A nanobody against a MOFRL family protein, one substitution step at a time

The target is a bacterial MOFRL family protein, and the sequence used here may be only one domain of it. The binder is a nanobody of 126 residues. Both chains are numbered sequentially from their first residue, so the positions below are not in an antibody numbering scheme.

Target: MTHFCLNNVPDSCEAAVEAAREMGISSMVFSTFIEGESREAGYFFASMAREIQANHRPIKAPCFVFCSGETTTKVEDGCRGTGGPSHELALGFAHGARYTAGAALASVDTEGTDGTTRYAGALTDSQTLRMLSEKGINIFDVFRTHDCGGALECTQDSILTGNTGTNLCDFNVMYVPEAE
Starting binder: QVQLQESGGGLVQAGGSLRLSCAASERSSSIPVEGWFRQGPGKEREFAAAIFISDGTTYYADSVKGRFTISRDNDKNTVYLQMNSLKPDDTAVYYCAAAEIVILRSPGNDEYYDYWGQGTQVTVSS

Folding the sequences together gives this model.
């Protein structure tokens, strides 16, 4: 599933739905107009993963949920952390996803660089917070300093892409497996 | 469409050295990672080494770390695998590969690599 998510970050959500259909996995587009604060959007998506696993709505697991749009990260002057909207969204998702059974999210800037990093974004899942903790990294410190790029590079969850030659919006792919 | 061509394979005595080359048919800015995989007789294909094109960061399988060195000549669109202190267990078909997208913790996951060469045989005799 990780490879599908990374290799099928398409030009549109419609292409993503077709790719999921070819795999025989249910999917839906949640929105192509996602805006607001990137970390909070990620946390919200984790709440959808929890709903899907607990109550089987709006779609039954296993499934993909696709989103695109332009979320932002407001960074105060003097912060030295790295990462941009895609890293922040992915780590916000990881924060909420610890309550799920294996939910994962990939968030990428389709131009291939997120903030000041060399990465397009990150892939996080329900184990990401544990991995950060094992490396002595406190997620709330990361959020306060806006260093989601540094933290996710440390856990090696960063996504590398080449130059895509496009100026599309951010793209987000959530995978929700069945709960045990 | 990137096409990859390996060269430099052959027969070598244990303890010897060999350098493999992988030439790309065209330069592509959409390729952030190039690497080498190998498949020994009766074995599954396994990762050997990878290089991130933009900054030269390298990754190695534990089985070759310290003996193999991956490098790239950007002017020639060519990736090299220098193999030193070769052992009979290094006998394999070596494949050059390129990926448009990877996650850092799994640079050796062959599912990320979309472009593959035809392979070059390396045989290490005892």
């Amino acid at each position: 599933m990780t490879h599908f998510c990374l290799n099928n970050v398409p030009d549109s959500c419609e292409a993503a739905v077709e790719a999921a259909r070819e795999m025989g996995i249910s999917s839906m587009v949640f929105s192509t107009f996602i805006e607001g604060e990137s970390r909070e959007a990620g946390y919200f998506f984790a709440s959808m993963a929890r709903e899907i696993q607990a109550n089987h709505r709006p779609i039954k697991a296993p499934c993909f949920v696709f989103c695109s749009g332009e979320t932002t990260t407001k960074v105060e002057d003097g912060c030295r952390g790295t990462g941009g909207p895609s890293h922040e969204l992915a780590l916000g998702f990881a924060h909420g996803a610890r309550y799920t059974a294996g939910a994962a999210l990939a968030s990428v800037d389709t131009e291939g660089t997120d903030g000041t990093t060399r990465y397009a974004g990150a892939l996080t899942d329900s184990q990401t917070l544990r991995m950060l903790s094992e490396k002595g990294i406190n997620i709330f410190d990361v959020f306060r300093t806006h260093d989601c790029g540094g933290a996710l590079e440390c856990t090696q969850d960063s996504i590398l892409t080449g130059n895509t030659g496009t100026n599309l919006c951010d793209f987000n792919v959530m995978y929700v497996p069945e709960a045990e | 469409q990137v096409q990859l061509q390996e060269s430099g394979g052959g027969l070598v005595q244990a303890g010897g050295s060999l350098r493999l080359s992988c030439a790309a048919s065209e330069r592509s800015s959409s390729i952030p990672v190039e690497g080498w995989f190998r498949q020994g007789p009766g074995k599954e294909r396994e990762f050997a080494a990878a290089i991130f094109i933009s900054d030269g960061t390298t990754y190695y399988a534990d089985s070759v770390k310290g003996r193999f060195t991956i490098s790239r000549d950007n002017d020639k669109n060519t990736v090299y695998l220098q193999m030193n202190s070769l052992k009979p267990d290094d006998t394999a078909v070596y494949y050059c590969a390129a990926a448009e997208i990877v996650i850092l913790r799994s640079p050796g996951n062959d599912e990320y690599y979309d472009y593959w060469g035809q392979g070059t045989q390396v045989t290490v005799s005892s």

Every structure and every verdict on binding below was computed, and nothing was measured at the bench. Whether any of these designs really binds is unknown.

In the starting model, the nanobody's CDR3 lies along the target strand S158 to T161 and the loops at either end of it. Backbone hydrogen bonds link binder E100 to target G162, V102 to L160, L104 to S158 and R105 to Q156. Between them, I101 and I103 reach apolar target residues such as L6 and L123, and R105 forms a salt bridge with D157. CDR1 covers the far end of the strand, where S29 bonds to N163 through the backbone and P32 sits against L160, T161 and G162. CDR2 adds F52, which rests on L160, and D55, which forms a salt bridge with target R118. At the other edge, E111 and Y112 of CDR3 meet the target's H3. Each step below changed the current lead, meaning the best predicted design up to that point.

1. D55→E lengthened an acidic side chain in CDR2. The result was predicted to bind about as well as the starting design, which stayed the current lead. D55 had formed a salt bridge with target R118, and E55 formed the same one. The likely reason for the tie is that the negative charge was kept and the extra length brought no new contact.

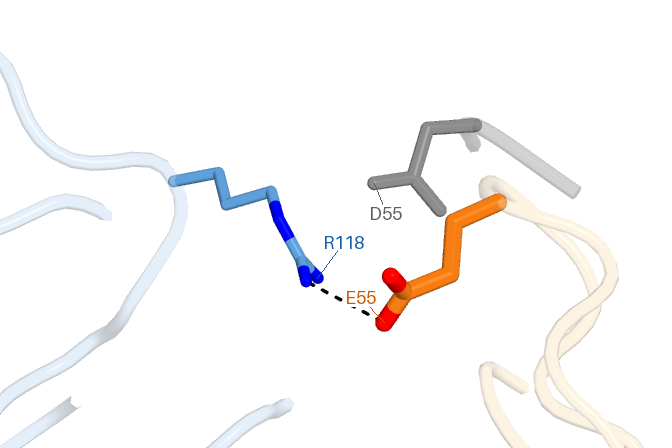
D55→E in CDR2, with target R118 in blue, the old side chain in gray and the new one in orange. Dashes in these pictures mark polar contacts in a single prediction; some don't hold up in repeat predictions, and the text doesn't count them.

2. P32→H/D114→G paired a CDR1 substitution with one near the end of CDR3. Together they gave a far poorer predicted binder, so the lead did not change. P32 had rested on target L160, T161 and G162, while D114 had no lasting contact with the target. In the new model neither H32 nor G114 could be placed with confidence. A larger, polar histidine may suit that apolar contact badly, but the two substitutions were not tested apart.

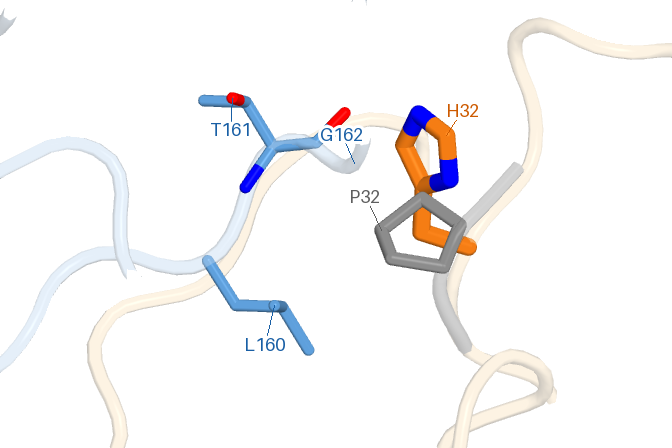
P32→H in CDR1, with target L160, T161 and G162.

3. S29→N/I103→L/L104→A/E111→L changed one CDR1 residue and three in CDR3. This combination was a poorer predicted binder than the current lead, and none of it was carried forward. Before the change, S29 bonded to N163 through the backbone, I103 touched L6, L123 and D157, L104 covered Y119, Q156 and S158, and E111 held on to H3 and N7. None of the four replacements had a placement that could be trusted. L104→A removes apolar bulk and E111→L removes a charge, and either could have hurt, but the step cannot say which substitution did.

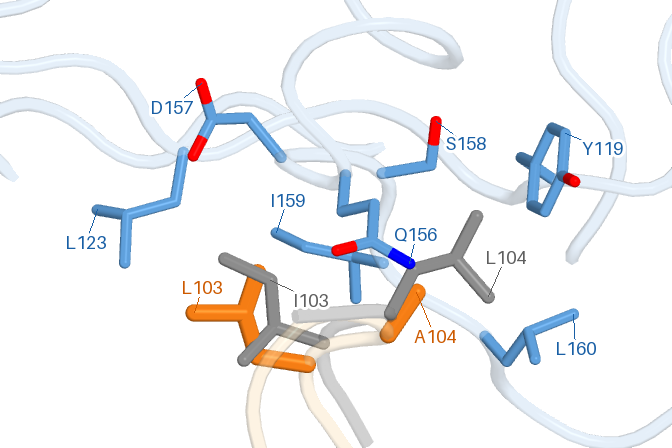
I103→L and L104→A in CDR3, with target Y119, L123, Q156, D157, S158, I159 and L160.

4. F52→Y added a single hydroxyl group to a CDR2 aromatic ring. The change was predicted to destabilize the complex, and F52 was kept. F52 had lain against target L160, whereas the position of Y52 was uncertain in the new model. One plausible reason is that the hydroxyl brings polarity to a spot where the phenylalanine was meeting a purely apolar leucine.

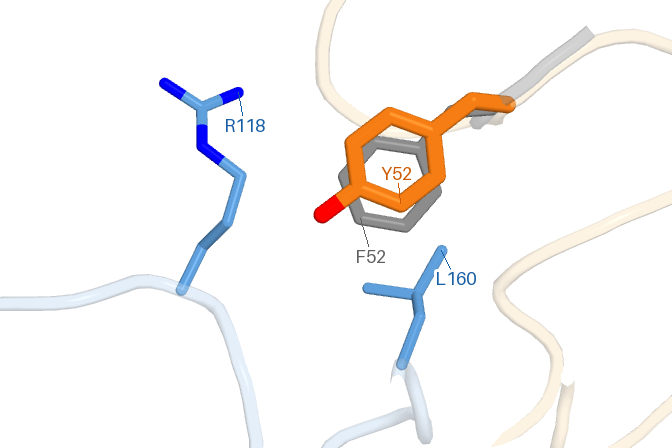
F52→Y in CDR2, with target R118 and L160.

5. S29→D/G56→D/V102→I/D114→L touched all three loops. The combination was a better predicted binder and became the current lead with all four substitutions. D29 kept the backbone hydrogen bond to N163, and I102 kept both its backbone bond to L160 and its contact with that side chain. D56, like G56 before it, had no steady partner on the target. The one new contact among the four was L114 against target N7. That contact is a candidate for the gain, but nothing here separates it from the other three changes.

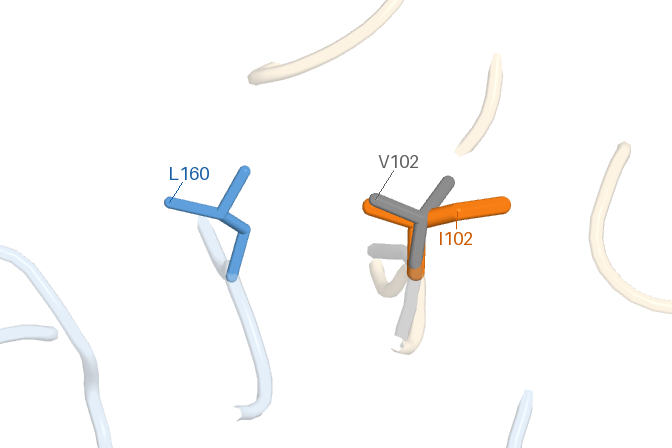
V102→I in CDR3, with target L160.

6. P32→T put a small polar residue at the CDR1 position that faces the end of the strand. It was a poorer predicted binder, and the lead kept P32. The proline had touched L160, T161 and G162; the threonine still reached the first two but lost G162. Elsewhere, binder E111 came to rest against H3, which did not make up the difference. The hydroxyl of threonine may be a poor match for the apolar side of this contact.

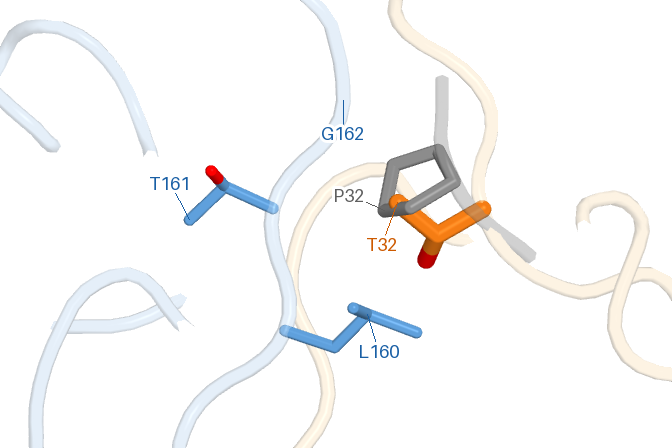
P32→T in CDR1, with target L160, T161 and G162.

7. P107→I replaced a proline in the outer part of CDR3. This single substitution was predicted to stabilize the complex, and I107 joined the current lead. Neither P107 nor I107 had a steady contact with the target. The differences appeared elsewhere: F52 and D55 now both packed against R118, while L104 let go of Y119. Losing a proline can change how a loop holds itself, but the contacts do not show that this is the cause.

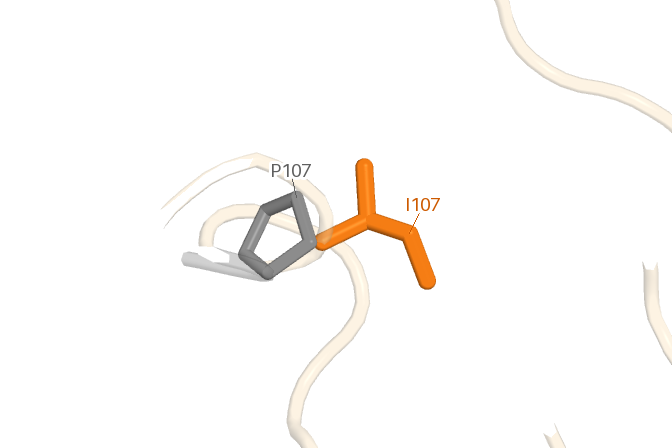
P107→I in CDR3, where no target residue is close enough to be drawn.

8. V33→T/D55→Y combined a CDR1 substitution with one in CDR2. The pair made a poorer predicted binder, and the lead was left as it was. V33 had packed on L160, and T33 only grazed it. D55 had both a salt bridge and a packing contact with R118; Y55 kept the packing alone. P32 moved off L160 and onto G162, and E100 gained a backbone hydrogen bond to T161. Loss of the charge pairing is a reasonable suspect, though the weaker contact at position 33 could equally be involved.

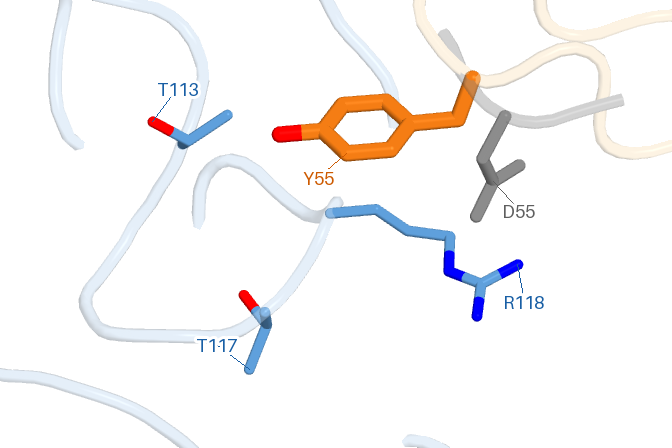
D55→Y in CDR2, with target T113, T117 and R118.

9. S54→R/D55→W changed two neighbors in CDR2. Together they were predicted to stabilize the complex, and both entered the current lead. S54 had hardly met the target, while the side chain of R54 hydrogen-bonded to the backbone of the target's own E111. W55 gave up the salt bridge of D55 but stayed packed on R118 and added a side-chain hydrogen bond to that residue's backbone. E100 also touched N8 and L104 touched L160, while F52 lost R118 and P32 traded L160 for G162. The new hydrogen bonds and the broad aromatic surface probably outweighed the lost charge pair, but the credit belongs to the pair of substitutions.

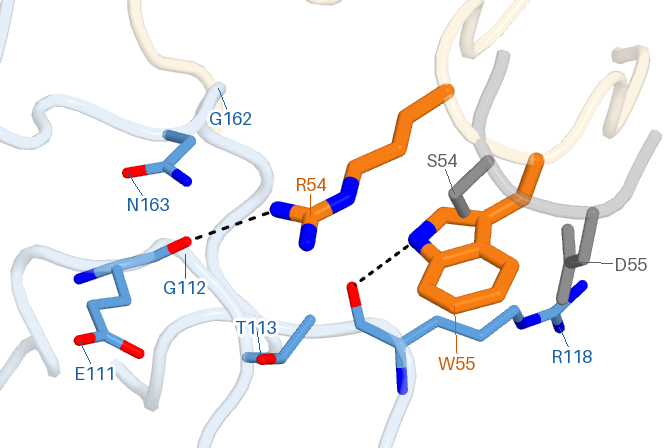
S54→R and D55→W in CDR2, with target E111, G112, T113, R118, G162 and N163.

10. P32→A trimmed the CDR1 residue at the end of the strand. On its own, it gave a better predicted binder, and A32 became part of the current lead. P32 had been resting on T161 and G162; A32 rested on L160 and T161. Around it, F52 regained R118 and W55 reached T113, while I102 no longer packed on L160, though it remained in place nearby. Alanine is small and nonpolar, which may let it fit here without crowding the neighboring loops.

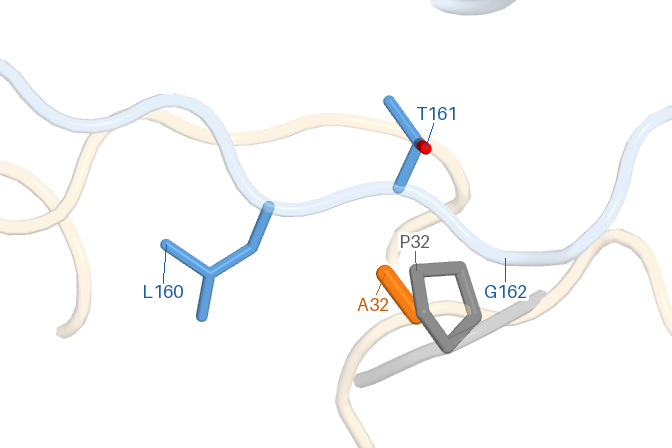
P32→A in CDR1, with target L160, T161 and G162.

11. A32→I placed a larger apolar side chain at the same CDR1 position. The outcome was a far poorer predicted binder, and A32 stayed. On paper the contacts looked richer: I32 touched L160, T161 and G162, E100 regained its backbone bond to G162, I102 packed on L160 and I103 on D157. The only listed loss was F52 against Y119. The contact list therefore does not explain the size of the drop; the added bulk may simply crowd this site.

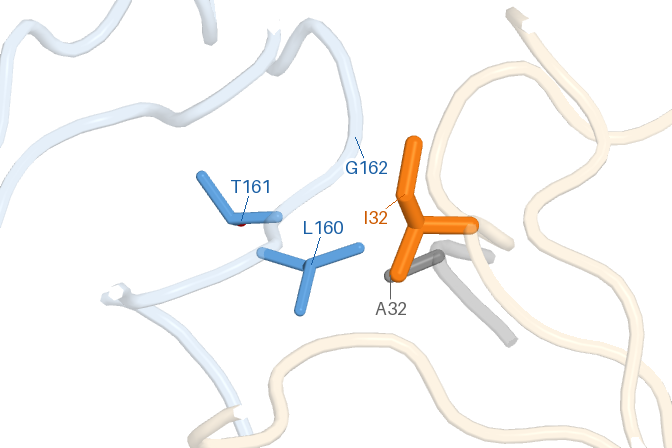
A32→I in CDR1, with target L160, T161 and G162.

12. F52→I swapped the CDR2 aromatic ring for a branched aliphatic chain. It was predicted to destabilize the complex, so F52 was retained. F52 had spanned R118, Y119 and L160 on the target, and I52 kept only L160. New contacts from I102 to L160, I103 to D157 and L104 to Y119 did not compensate. The smaller, non-aromatic side chain probably offers too little surface to cover R118 and Y119 as well.

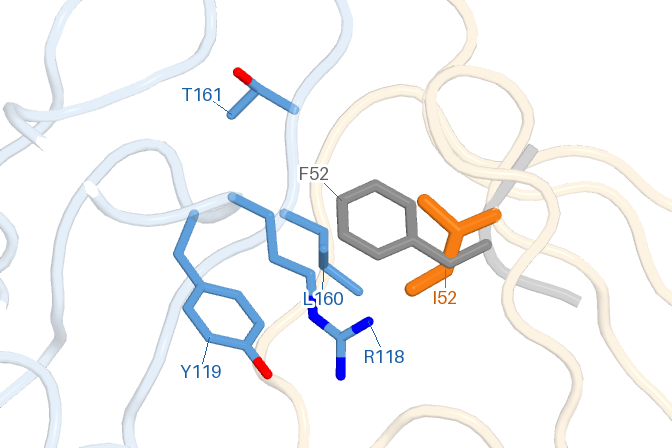
F52→I in CDR2, with target R118, Y119, L160 and T161.

13. V33→I added one carbon to an apolar CDR1 residue. The change was predicted to leave binding about where it was, and the current lead kept V33. Both V33 and I33 made only slight contact with L160, while I102 regained its packing on that same leucine. With so little contact at position 33 in either form, a small increase in apolar size would be expected to matter little.

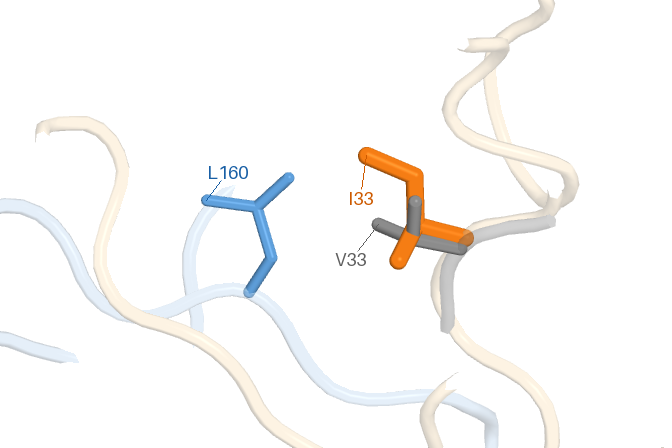
V33→I in CDR1, with target L160.

14. D29→L/I103→V altered one residue in CDR1 and one in CDR3. The pair ranked level with the current lead in the predictions, and neither was carried forward. L29 made the same backbone hydrogen bond to N163 as D29 had. V103 stayed on L123 and also touched D157. At position 29 the steady contact comes from the backbone, which would explain why such different side chains could be exchanged at no clear predicted cost.

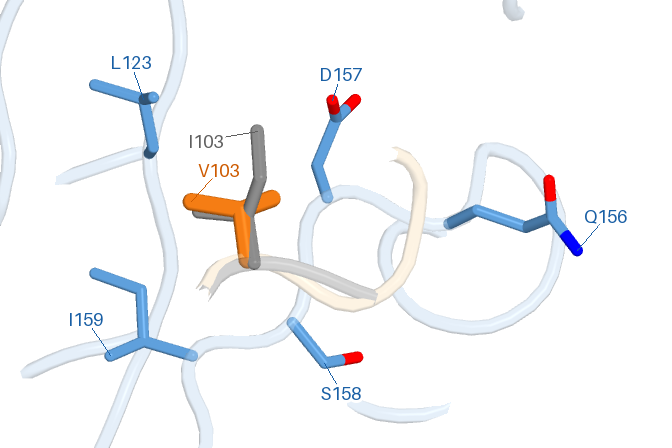
I103→V in CDR3, with target L123, Q156, D157, S158 and I159.

15. R54→G/Y59→R/L104→K/I107→L changed two residues in CDR2 and two in CDR3. This set was a far poorer predicted binder, and the lead was unchanged. G54 lost the hydrogen bond that R54 had made to the backbone of target E111. Y59 had grazed L160, and R59 grazed Q156 instead. K104 kept its backbone bond to S158 and gained a salt bridge with E153 and a hydrogen bond to Y119, but no longer packed on L160. I107 had brushed L160, and L107 had no steady contact. F52 also came away from R118 and Y119, and W55 from T113. The lost contacts in CDR2 may account for much of the drop, but four changes at once leave the blame shared.

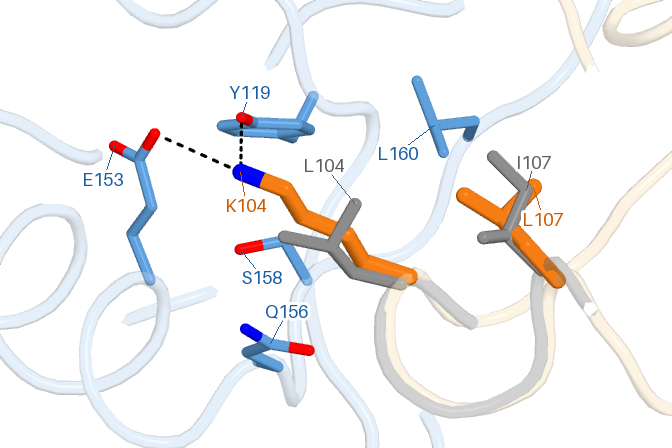
L104→K and I107→L in CDR3, with target Y119, E153, Q156, S158 and L160.

16. I103→L exchanged one CDR3 aliphatic residue for another of the same size. The predicted binding was essentially unchanged, and I103 stayed in the current lead. I103 had packed on L123; L103 did the same and also touched D157, while L104 packed on S158. Equal size and equal lack of polarity are the simplest explanation for the tie.

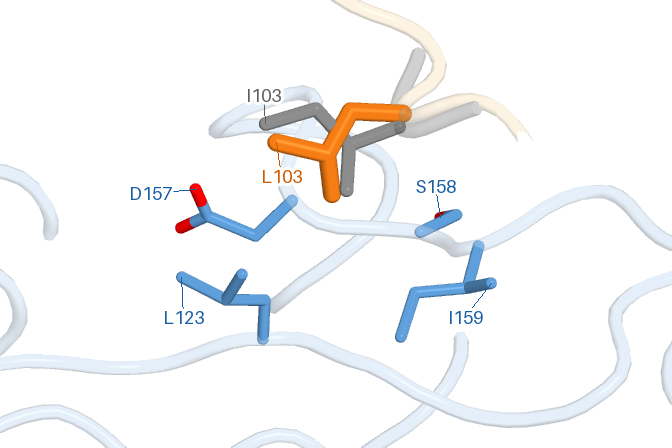
I103→L in CDR3, with target L123, D157, S158 and I159.

17. L114→M put a more flexible apolar chain near the end of CDR3. It matched the current lead in predicted binding without improving on it, so L114 remained. Leucine and methionine both packed on target N7, and no other contact changed. Two apolar side chains of similar size appear interchangeable here.

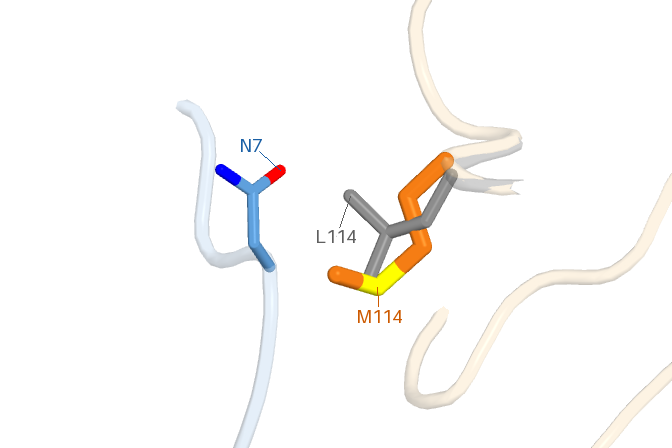
L114→M in CDR3, with target N7.

18. L114→D returned this CDR3 position to the aspartate of the starting design. Predicted binding was again about the same, and the current lead kept L114. D114 lost the contact with N7, while I103 picked up L6 and D157. The contact with N7 therefore seems to count for little in this version of the binder.

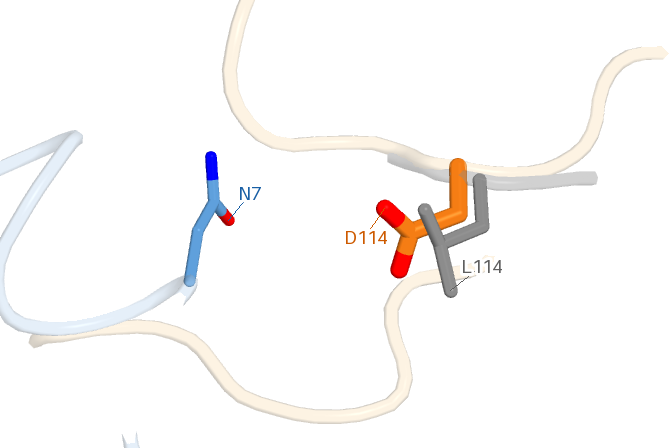
L114→D in CDR3, with target N7.

The best design overall was the lead set at step 10, predicted to be a far better binder than the starting design. It carries S29→D, P32→A, S54→R, D55→W, G56→D, V102→I, P107→I and D114→L.

Final binder: QVQLQESGGGLVQAGGSLRLSCAASERSDSIAVEGWFRQGPGKEREFAAAIFIRWDTTYYADSVKGRFTISRDNDKNTVYLQMNSLKPDDTAVYYCAAAEIIILRSIGNDEYYLYWGQGTQVTVSS

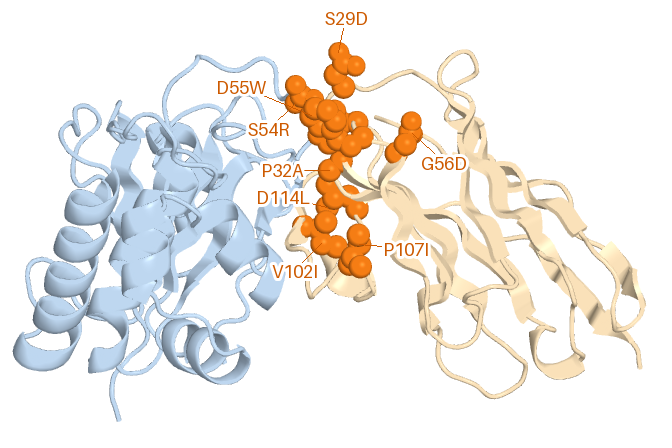
The whole final complex, with the target in pale blue, the binder in pale orange and the side chains that differ from the start as orange spheres.

What does this target want from a binder? The predictions favor a CDR3 that runs along target residues 156 to 160, with I102, L104 and R105 bonding through the backbone and R105 also pairing its charge with D157. Position 103 wants an aliphatic side chain, and isoleucine or leucine serves equally well. L104 is best left alone: alanine and lysine there appeared only in combinations that did worse, so the warning is real but not isolated.

CDR2 should cover R118 and its surroundings. Position 52 calls for phenylalanine, since both tyrosine and isoleucine were predicted to be poorer. At position 55, aspartate and glutamate were equivalent, and tryptophan did better when it came with R54. Tyrosine did worse there, but alongside V33→T, so a lost salt bridge needs something in return, such as the hydrogen bonds gained by the R54 and W55 pair.

At position 32 in CDR1, a small nonpolar residue is favored. Alanine beat proline, threonine was poorer than proline, and isoleucine was far poorer than alanine even though it made more contacts. Histidine also fared badly, though in company with another change. Counting contacts would have misled a designer here.

Other positions look more forgiving. Position 33 accepted isoleucine in place of valine, and position 114 took leucine, methionine or aspartate with little predicted difference. Position 29 seems to matter mainly through its backbone bond to N163. I107 helped on its own without a steady contact to explain it, so it is worth keeping, but as an observation rather than a rule. The predictions favor avoiding bulk at position 32, polarity or lost aromatic surface at position 52, and broad sets of changes that disturb CDR2 and CDR3 together.